User: The target is a Clostridium Mov34/MPN/PAD-1 family protein, possibly one domain of it: MKDVVYVDLKYRIDDINFIINKDVIIKLNEYKQKYYSDPESGGLLLGRTDIHGNTKIIDITVPLEGDIQSRFRFLRKSNKHKDILAEAKKRCLYFKGNWHTHPINIPNPSWVDIMSWRKTLKNCKPGESRYAFFIIIGIAEIRVWSGDINTKEIKEAKLI
The starting minibinder is: GDEGVRIDMNFFLAEEPNEAVFAAEVINRETGEKVYVAVDAAGRITKLNLDNPAGRELLRRALRILVAEGEISPEDRVYKIIREEIDQ

Structure prediction before any mutation:
């Protein structure tokens, strides 16, 4: 059996850091869409932002019974994601964005993804957080985008 | 069987008439051609690269696959709106 070592992944957006905890990386890799025929997966990002604006993702939701998954889409339909958010809040873990998978080595967002992210940003309350974050899990890479909740600008974060 | 076509699509809840309820991006994997269609709650269409026969045919292929795999029904209002637009 091969030994695999997971470490936190760190990304940079302007003057702030976005960090994905290694335990989250392990969970995300379980849902990797290795073949085009595999179902798309997704969920919510849970974490904290410090006083300097740096965000760390500490937990995620994963596909649940009642969600819609196919090789073309993922839709969070189950109301249990809200229950998980409520329990996470008791642990001081807050909504930070969402994640989903692509069956592509180096993933790019589709026009549908961009529209969905803008809708997510529209639903975020100004003044509570500056950014929401969007993770796409590819076969070879994990890529991250930030969305500014006020300006709706979407920028890719750089892996460091 | 549809390795020549990549389809990303979803349905959305709309709170306002101008918000999309459906969107799809279709890529011809051999040529790299991309088409896009979205339908809002009022039934209006946004489209990219659907002004030529090749783009329309690419979307028709995608719709056949989505129907065959149960992702959209030919009875859905969205399906009918898109078909009317591309079949002229």
């Amino acid at each position: 059996m091969k030994d695999v070592v997971y470490v936190d992944l760190k990304y940079r957006i302007d003057d702030i850091n976005f960090i994905i905890n290694k335990d989250v990386i392990i969970k995300l890799n379980e849902y990797k869409q290795k073949y085009y025929s595999d179902p798309e997966s997704g969920g919510l990002l849970l974490g904290r932002t410090d006083i300097h604006g740096n965000t760390k993702i500490i937990d995620i939701t994963v596909p649940l019974e009642g969600d819609i998954q196919s090789r073309f889409r993922f839709l969070r339909k189950s109301n249990k994601h809200k229950d998980i958010l409520a329990e996470a809040k008791k642990r001081c873990l807050y909504f930070k964005g969402n994640w989903h998978t692509h069956p592509i080595n180096i993933p790019n967002p589709s026009w549908v993804d961009i529209m969905s992210w803008r809708k997510t940003l529209k639903n975020c309350k100004p003044g509570e957080s500056r950014y929401a974050f969007f993770i796409i899990i590819g076969i070879a890479e994990i890529r991250v985008w930030s969305g500014d909740i006020n300006t709706k600008e979407i920028k890719e974060a750089k892996l460091i | 069987g549809d390795e020549g076509v990549r389809i990303d699509m979803n349905f959305f809840l709309a709170e306002e008439p101008n918000e999309a309820v459906f969107a799809a991006e279709v890529i011809n994997r051999e040529t790299g051609e991309k088409v896009y269609v979205a339908v809002d709650a009022a039934g209006r269409i946004t489209k990219l690269n659907l002004d030529n026969p090749a783009g329309r045919e690419l979307l028709r292929r995608a719709l056949r696959i989505l129907v065959a795999e149960g992702e959209i029904s030919p009875e859905d209002r969205v399906y009918k709106i898109i078909r009317e637009e591309i079949d002229q």
Where do they meet?

Model: The binder's first strand pairs with the target through a backbone hydrogen bond from Met9 to target Phe72, a residue also contacted by binder Ile7, Ile65 and Leu66. Binder Glu69 and Glu71 form salt bridges with target Arg71 and Arg73, respectively. Along a target helix, binder Phe12 rests against Met115 and Ser116, while binder Glu19 pairs with Lys119 and Lys122.

All structures and outcomes here are computed, not measured. Each design is compared with its parent, the best so far.

User: With valine in place of binder Leu48 and lysine in place of Glu71, is binding stronger or weaker?

Model: Much weaker, by prediction. In the parent, Leu48 touches target Trp111, while Glu71 engages target Ser70, Phe72 and Arg73. Lysine could repel that arginine, but the design cannot be placed reliably, and neither substitution is isolated.

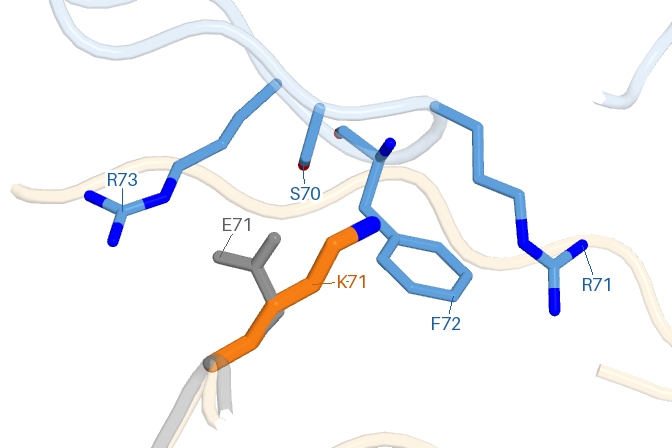
Lysine (orange) in place of binder Glu71 (gray), overlaid on the parent's pose, with target Ser70 to Arg73 in blue. Only one of the repeated predictions is pictured each time, with dashes for its possible hydrogen bonds; the text follows the consensus of the predictions, so the two can differ.

User: Is binding lost with leucine in place of Glu19 and histidine in place of Asn49?

Model: Yes, predicted binding declines sharply. Leucine gives up the salt bridges to target Lys119 and Lys122, and histidine loses a faint contact with target Trp111. Binder Asp2 also releases target Arg71, and binder Ala23 leaves target Met115. The missing charge may matter, though either substitution could contribute.

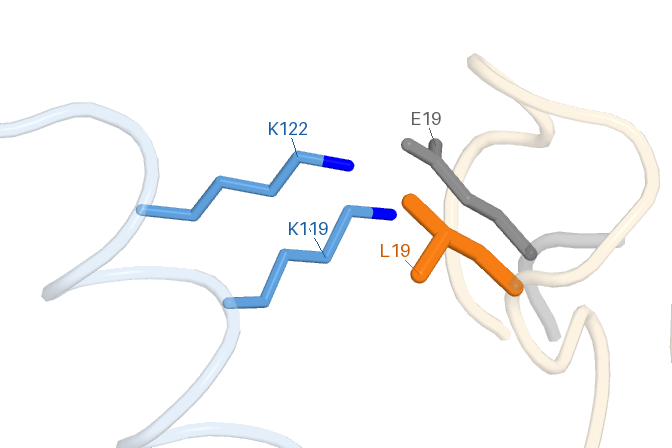
Leucine in place of binder Glu19, with target Lys119 and Lys122.

User: Would you expect glutamine in place of Phe12 and phenylalanine in place of binder Tyr36 to destabilise the complex?

Model: Yes, it is predicted to be greatly destabilised. Phe36 keeps target Trp111 and adds Val112 and Met115, but Gln12 loses the packing against target Met115 and Ser116. Binder Ile7 and Asn10 also lose hydrogen bonds, suggesting a loosened first strand.

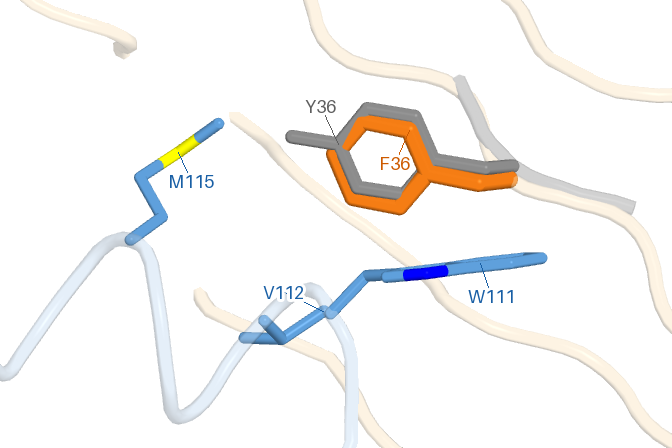
Phenylalanine in place of binder Tyr36, with target Trp111, Val112 and Met115.

User: Does aspartate in place of Glu71 make a stronger binder or a weaker one?

Model: A weaker one, as modelled. Aspartate keeps the hydrogen bond to target Ser70 and the salt bridge to Arg73, but loses the packing against Phe72. Binder Ile7's backbone bond to target Tyr36 also disappears. With charge unchanged, length seems to matter.

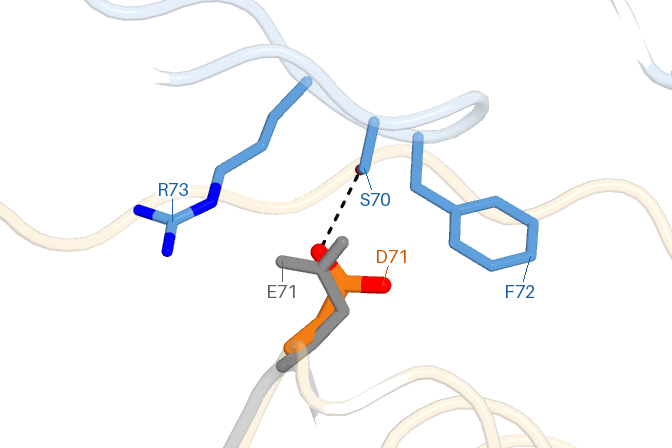
Aspartate in place of binder Glu71, with target Ser70, Phe72 and Arg73.

User: Is binding lost with alanine in place of Phe11 and valine in place of Ile65?

Model: Yes, computed binding falls steeply. The parent's Phe11 lies against target Arg73, and its helical Ile65 against target Phe72. Shrinking both may remove support, but there is no dependable pose to confirm it.

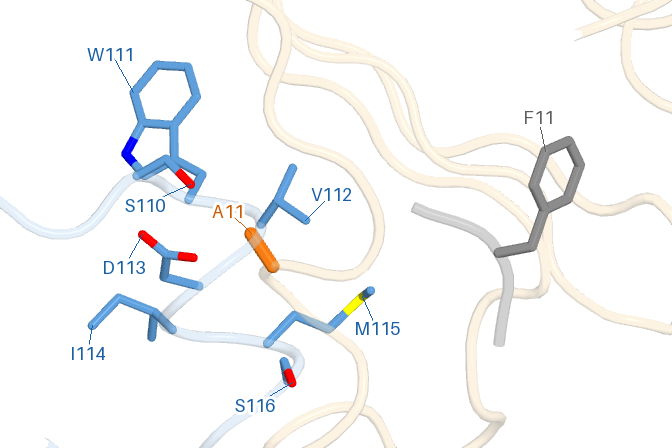
Alanine in place of binder Phe11, overlaid on the parent's pose, with target Ser110 to Ser116.

User: Would tyrosine in place of Glu69 destabilise the complex?

Model: Yes, predicted stability drops. From the binder's helix, tyrosine still touches target Phe72, and it packs against and hydrogen-bonds to Arg71. The salt bridge is gone, however, and neutral contacts apparently cannot compensate.

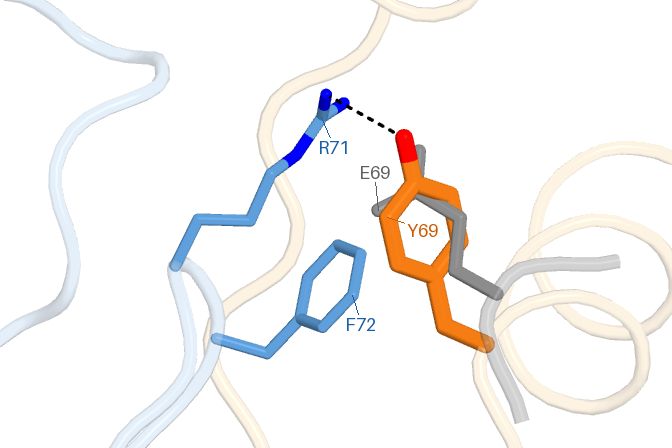
Tyrosine in place of binder Glu69, with target Arg71 and Phe72.

User: Which describes tyrosine in place of Glu25 with isoleucine in place of Glu69: stronger or weaker?

Model: Far weaker, in the prediction. Glu25, on the parent's second strand, touches target Ser110 and Trp111 and bonds to the latter's backbone. Disturbing that while removing Glu69's charge could weaken both patches, though the new arrangement is uncertain.

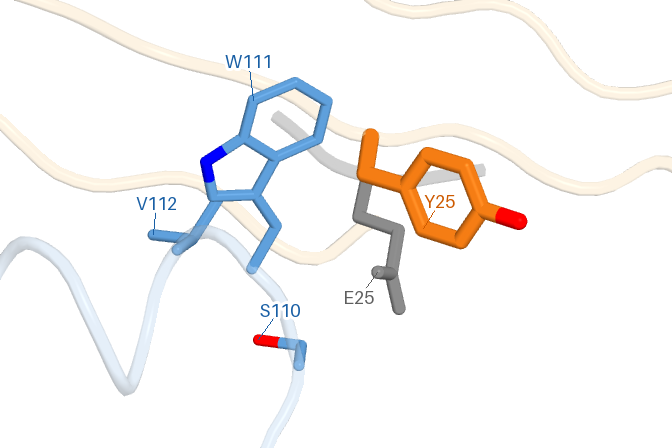
Tyrosine in place of binder Glu25, with target Ser110, Trp111 and Val112.

User: Is binding lost with glutamine in place of Asn10?

Model: No, predicted binding improves, and this design becomes the parent. This first-strand position keeps its hydrogen bond to the backbone of target Phe74, now hydrogen-bonds to Arg73 where it previously only packed, and reaches Leu75. The extra methylene probably brings the amide within range of both bonding partners.

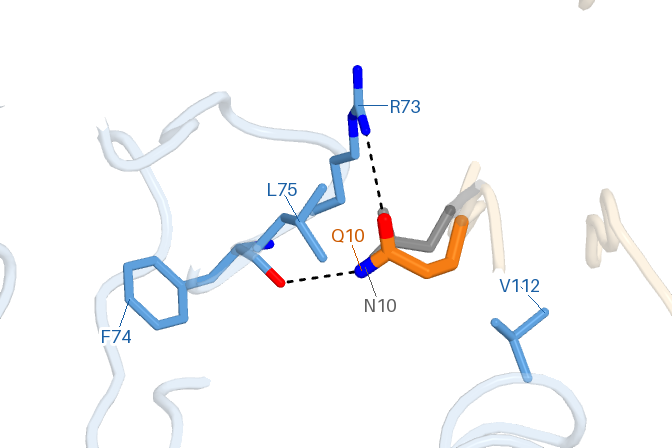
Glutamine in place of binder Asn10, with target Arg73, Phe74, Leu75 and Val112.

User: Would methionine in place of Val37 and arginine in place of Glu69 destabilise the complex?

Model: Yes, severely, by prediction. Val37, on the third strand, only grazes target Trp111, whereas Glu69 pairs with target Arg71. Repulsion between arginines is plausible, but without a trustworthy pose or separate substitutions the cause stays open.

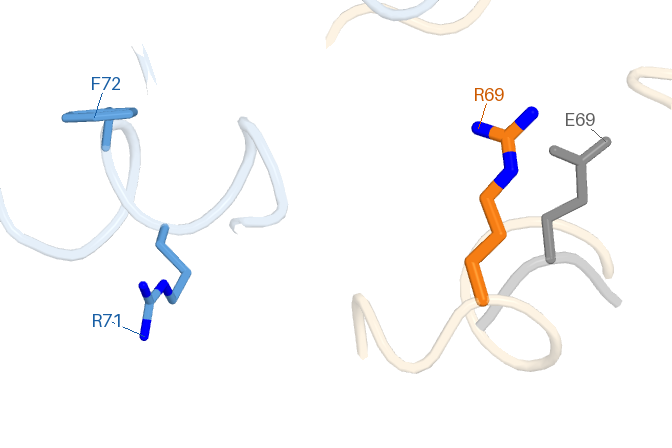
Arginine in place of binder Glu69, with target Arg71 and Phe72.

User: Is the binder stronger or weaker with glutamate in place of Asp2 and glutamine in place of Glu71?

Model: Weaker, as computed. Position 2 just brushes target Arg71 in both this parent and the new design. Gln71 retains target Phe72 but loses the bonds to Ser70 and Arg73, suggesting that this loop position needs charge as well as length.

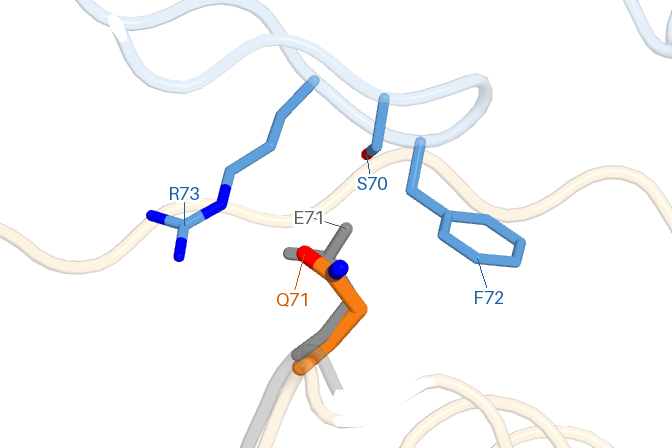
Glutamine in place of binder Glu71, with target Ser70, Phe72 and Arg73.

User: Is binding lost with leucine in place of Ile7 and methionine in place of Glu71?

Model: Yes, a large decline is predicted. Both original residues touch target Phe72. Leucine branches differently, and methionine cannot form a salt bridge with target Arg73. Either might hurt, and no reliable pose emerges to distinguish them.

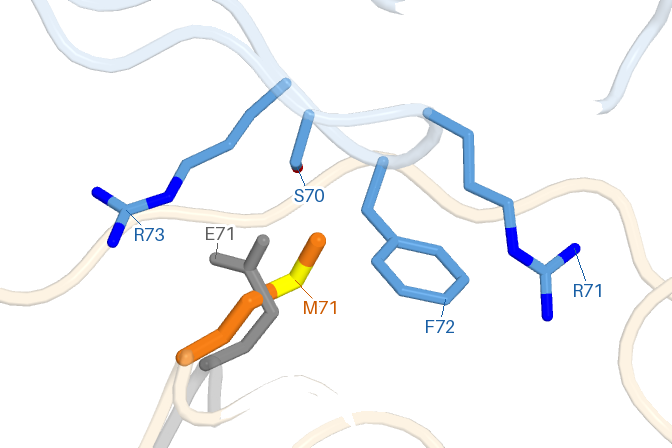
Methionine in place of binder Glu71, overlaid on the parent's pose, with target Ser70 to Arg73.

User: Would you expect alanine in place of Leu50 to destabilise the complex?

Model: No, modelled stability stays about the same. Neither side chain makes lasting contact with the target from this loop, which probably explains the tolerance. The parent keeps its leucine.

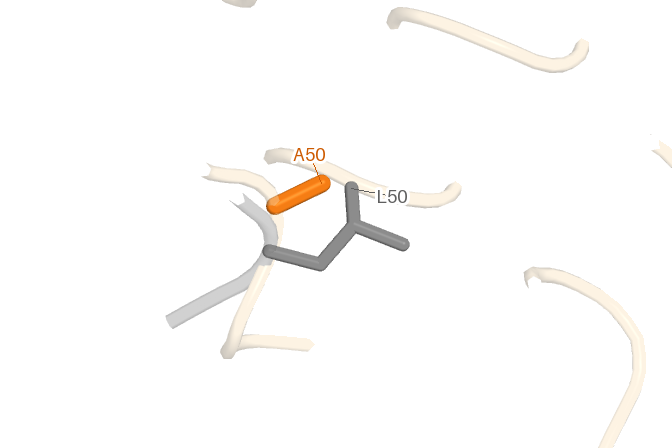
Alanine in place of binder Leu50, with no target residue near enough to draw.

User: Do valine in place of Arg6 and tryptophan in place of Ala24 give a stronger binder or a weaker one?

Model: A much weaker one is predicted. Arg6 lies against target Tyr36, and Ala24 skims target Trp111 and Val112. Valine may be too short, or tryptophan too bulky, but the design's placement is too uncertain to tell.

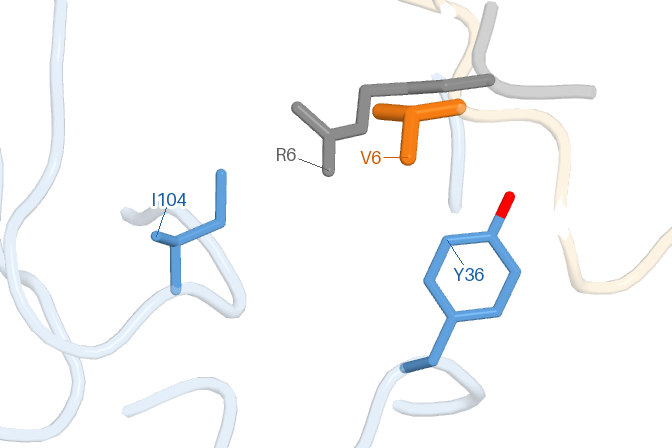
Valine in place of binder Arg6, with target Tyr36 and Ile104.

User: Is binding lost with glycine in place of Ala24?

Model: Yes, predicted binding declines. Glycine keeps only a light touch on target Val112. Binder Arg6 gains a hydrogen bond to target His102, but Gln10 loses its bond to target Arg73. Glycine's flexibility may unsettle the second strand; the local contacts explain little.

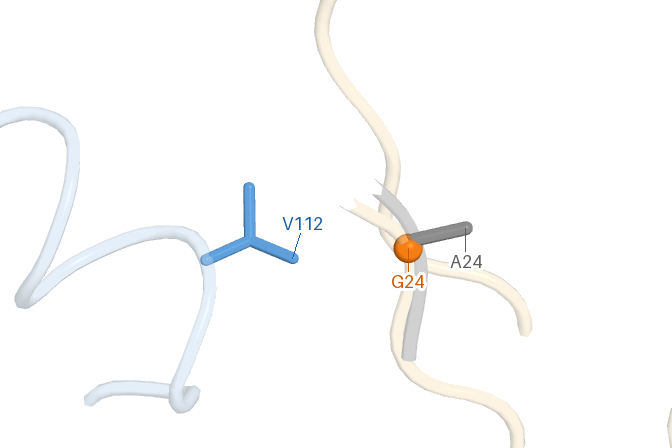
Glycine in place of binder Ala24, with target Val112.

User: Would tryptophan in place of Phe12 and glutamate in place of Leu13 destabilise the complex?

Model: No, it is predicted to be stabilised, and both substitutions are kept. Trp12 retains target Met115 and Ser116, extends to Val112 and Lys119, and hydrogen-bonds to Ser116. Glu13 preserves leucine's backbone bond to target Lys119. The larger ring, with its hydrogen-bond donor, plausibly suits this helix, but an acid near lysine could also help, so neither earns sole credit.

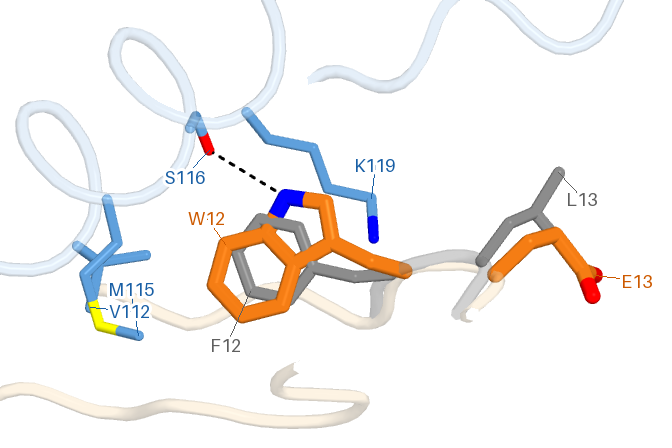
Tryptophan and glutamate in place of binder Phe12 and Leu13, with target Val112, Met115, Ser116 and Lys119.

User: Which design is best overall?

Model: The one carrying Gln10, Trp12 and Glu13, which has a confidently modelled interface and is predicted to bind far better than the start: GDEGVRIDMQFWEAEEPNEAVFAAEVINRETGEKVYVAVDAAGRITKLNLDNPAGRELLRRALRILVAEGEISPEDRVYKIIREEIDQ

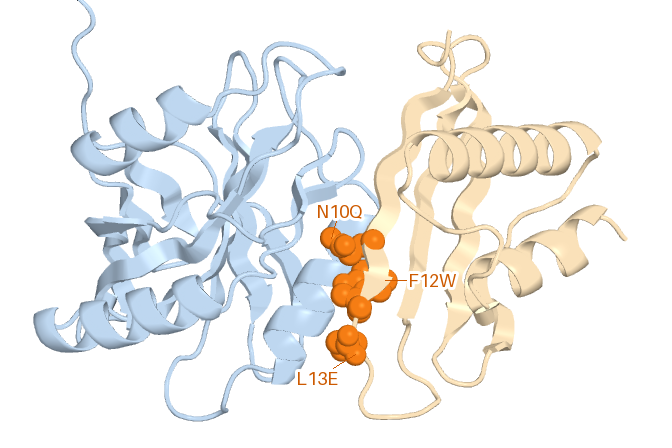
The final complex, with the target pale blue, the binder pale orange and the substituted side chains as orange spheres.

User: What does this target want from a binder?

Model: The predictions favour a strand paired with target Phe72, and hydrophobic side chains around that residue at binder positions 7, 9, 65 and 66. They favour glutamates at binder positions 69, 71 and 19, facing target Arg71, Arg73 and the Lys119–Lys122 pair, respectively. Glutamine at binder position 10 links target Arg73 and Phe74, while Trp12, accompanied by Glu13, covers the target helix. Binder Glu25 and Tyr36 hold target Trp111.

They disfavour neutralising or reversing the salt-bridging acids, shortening Glu71, shrinking the aromatics at binder positions 11 and 12, and putting glycine at 24. Of these warnings, only aspartate at 71, tyrosine at 69 and glycine at 24 rest on single substitutions; the others are inferred from pairs.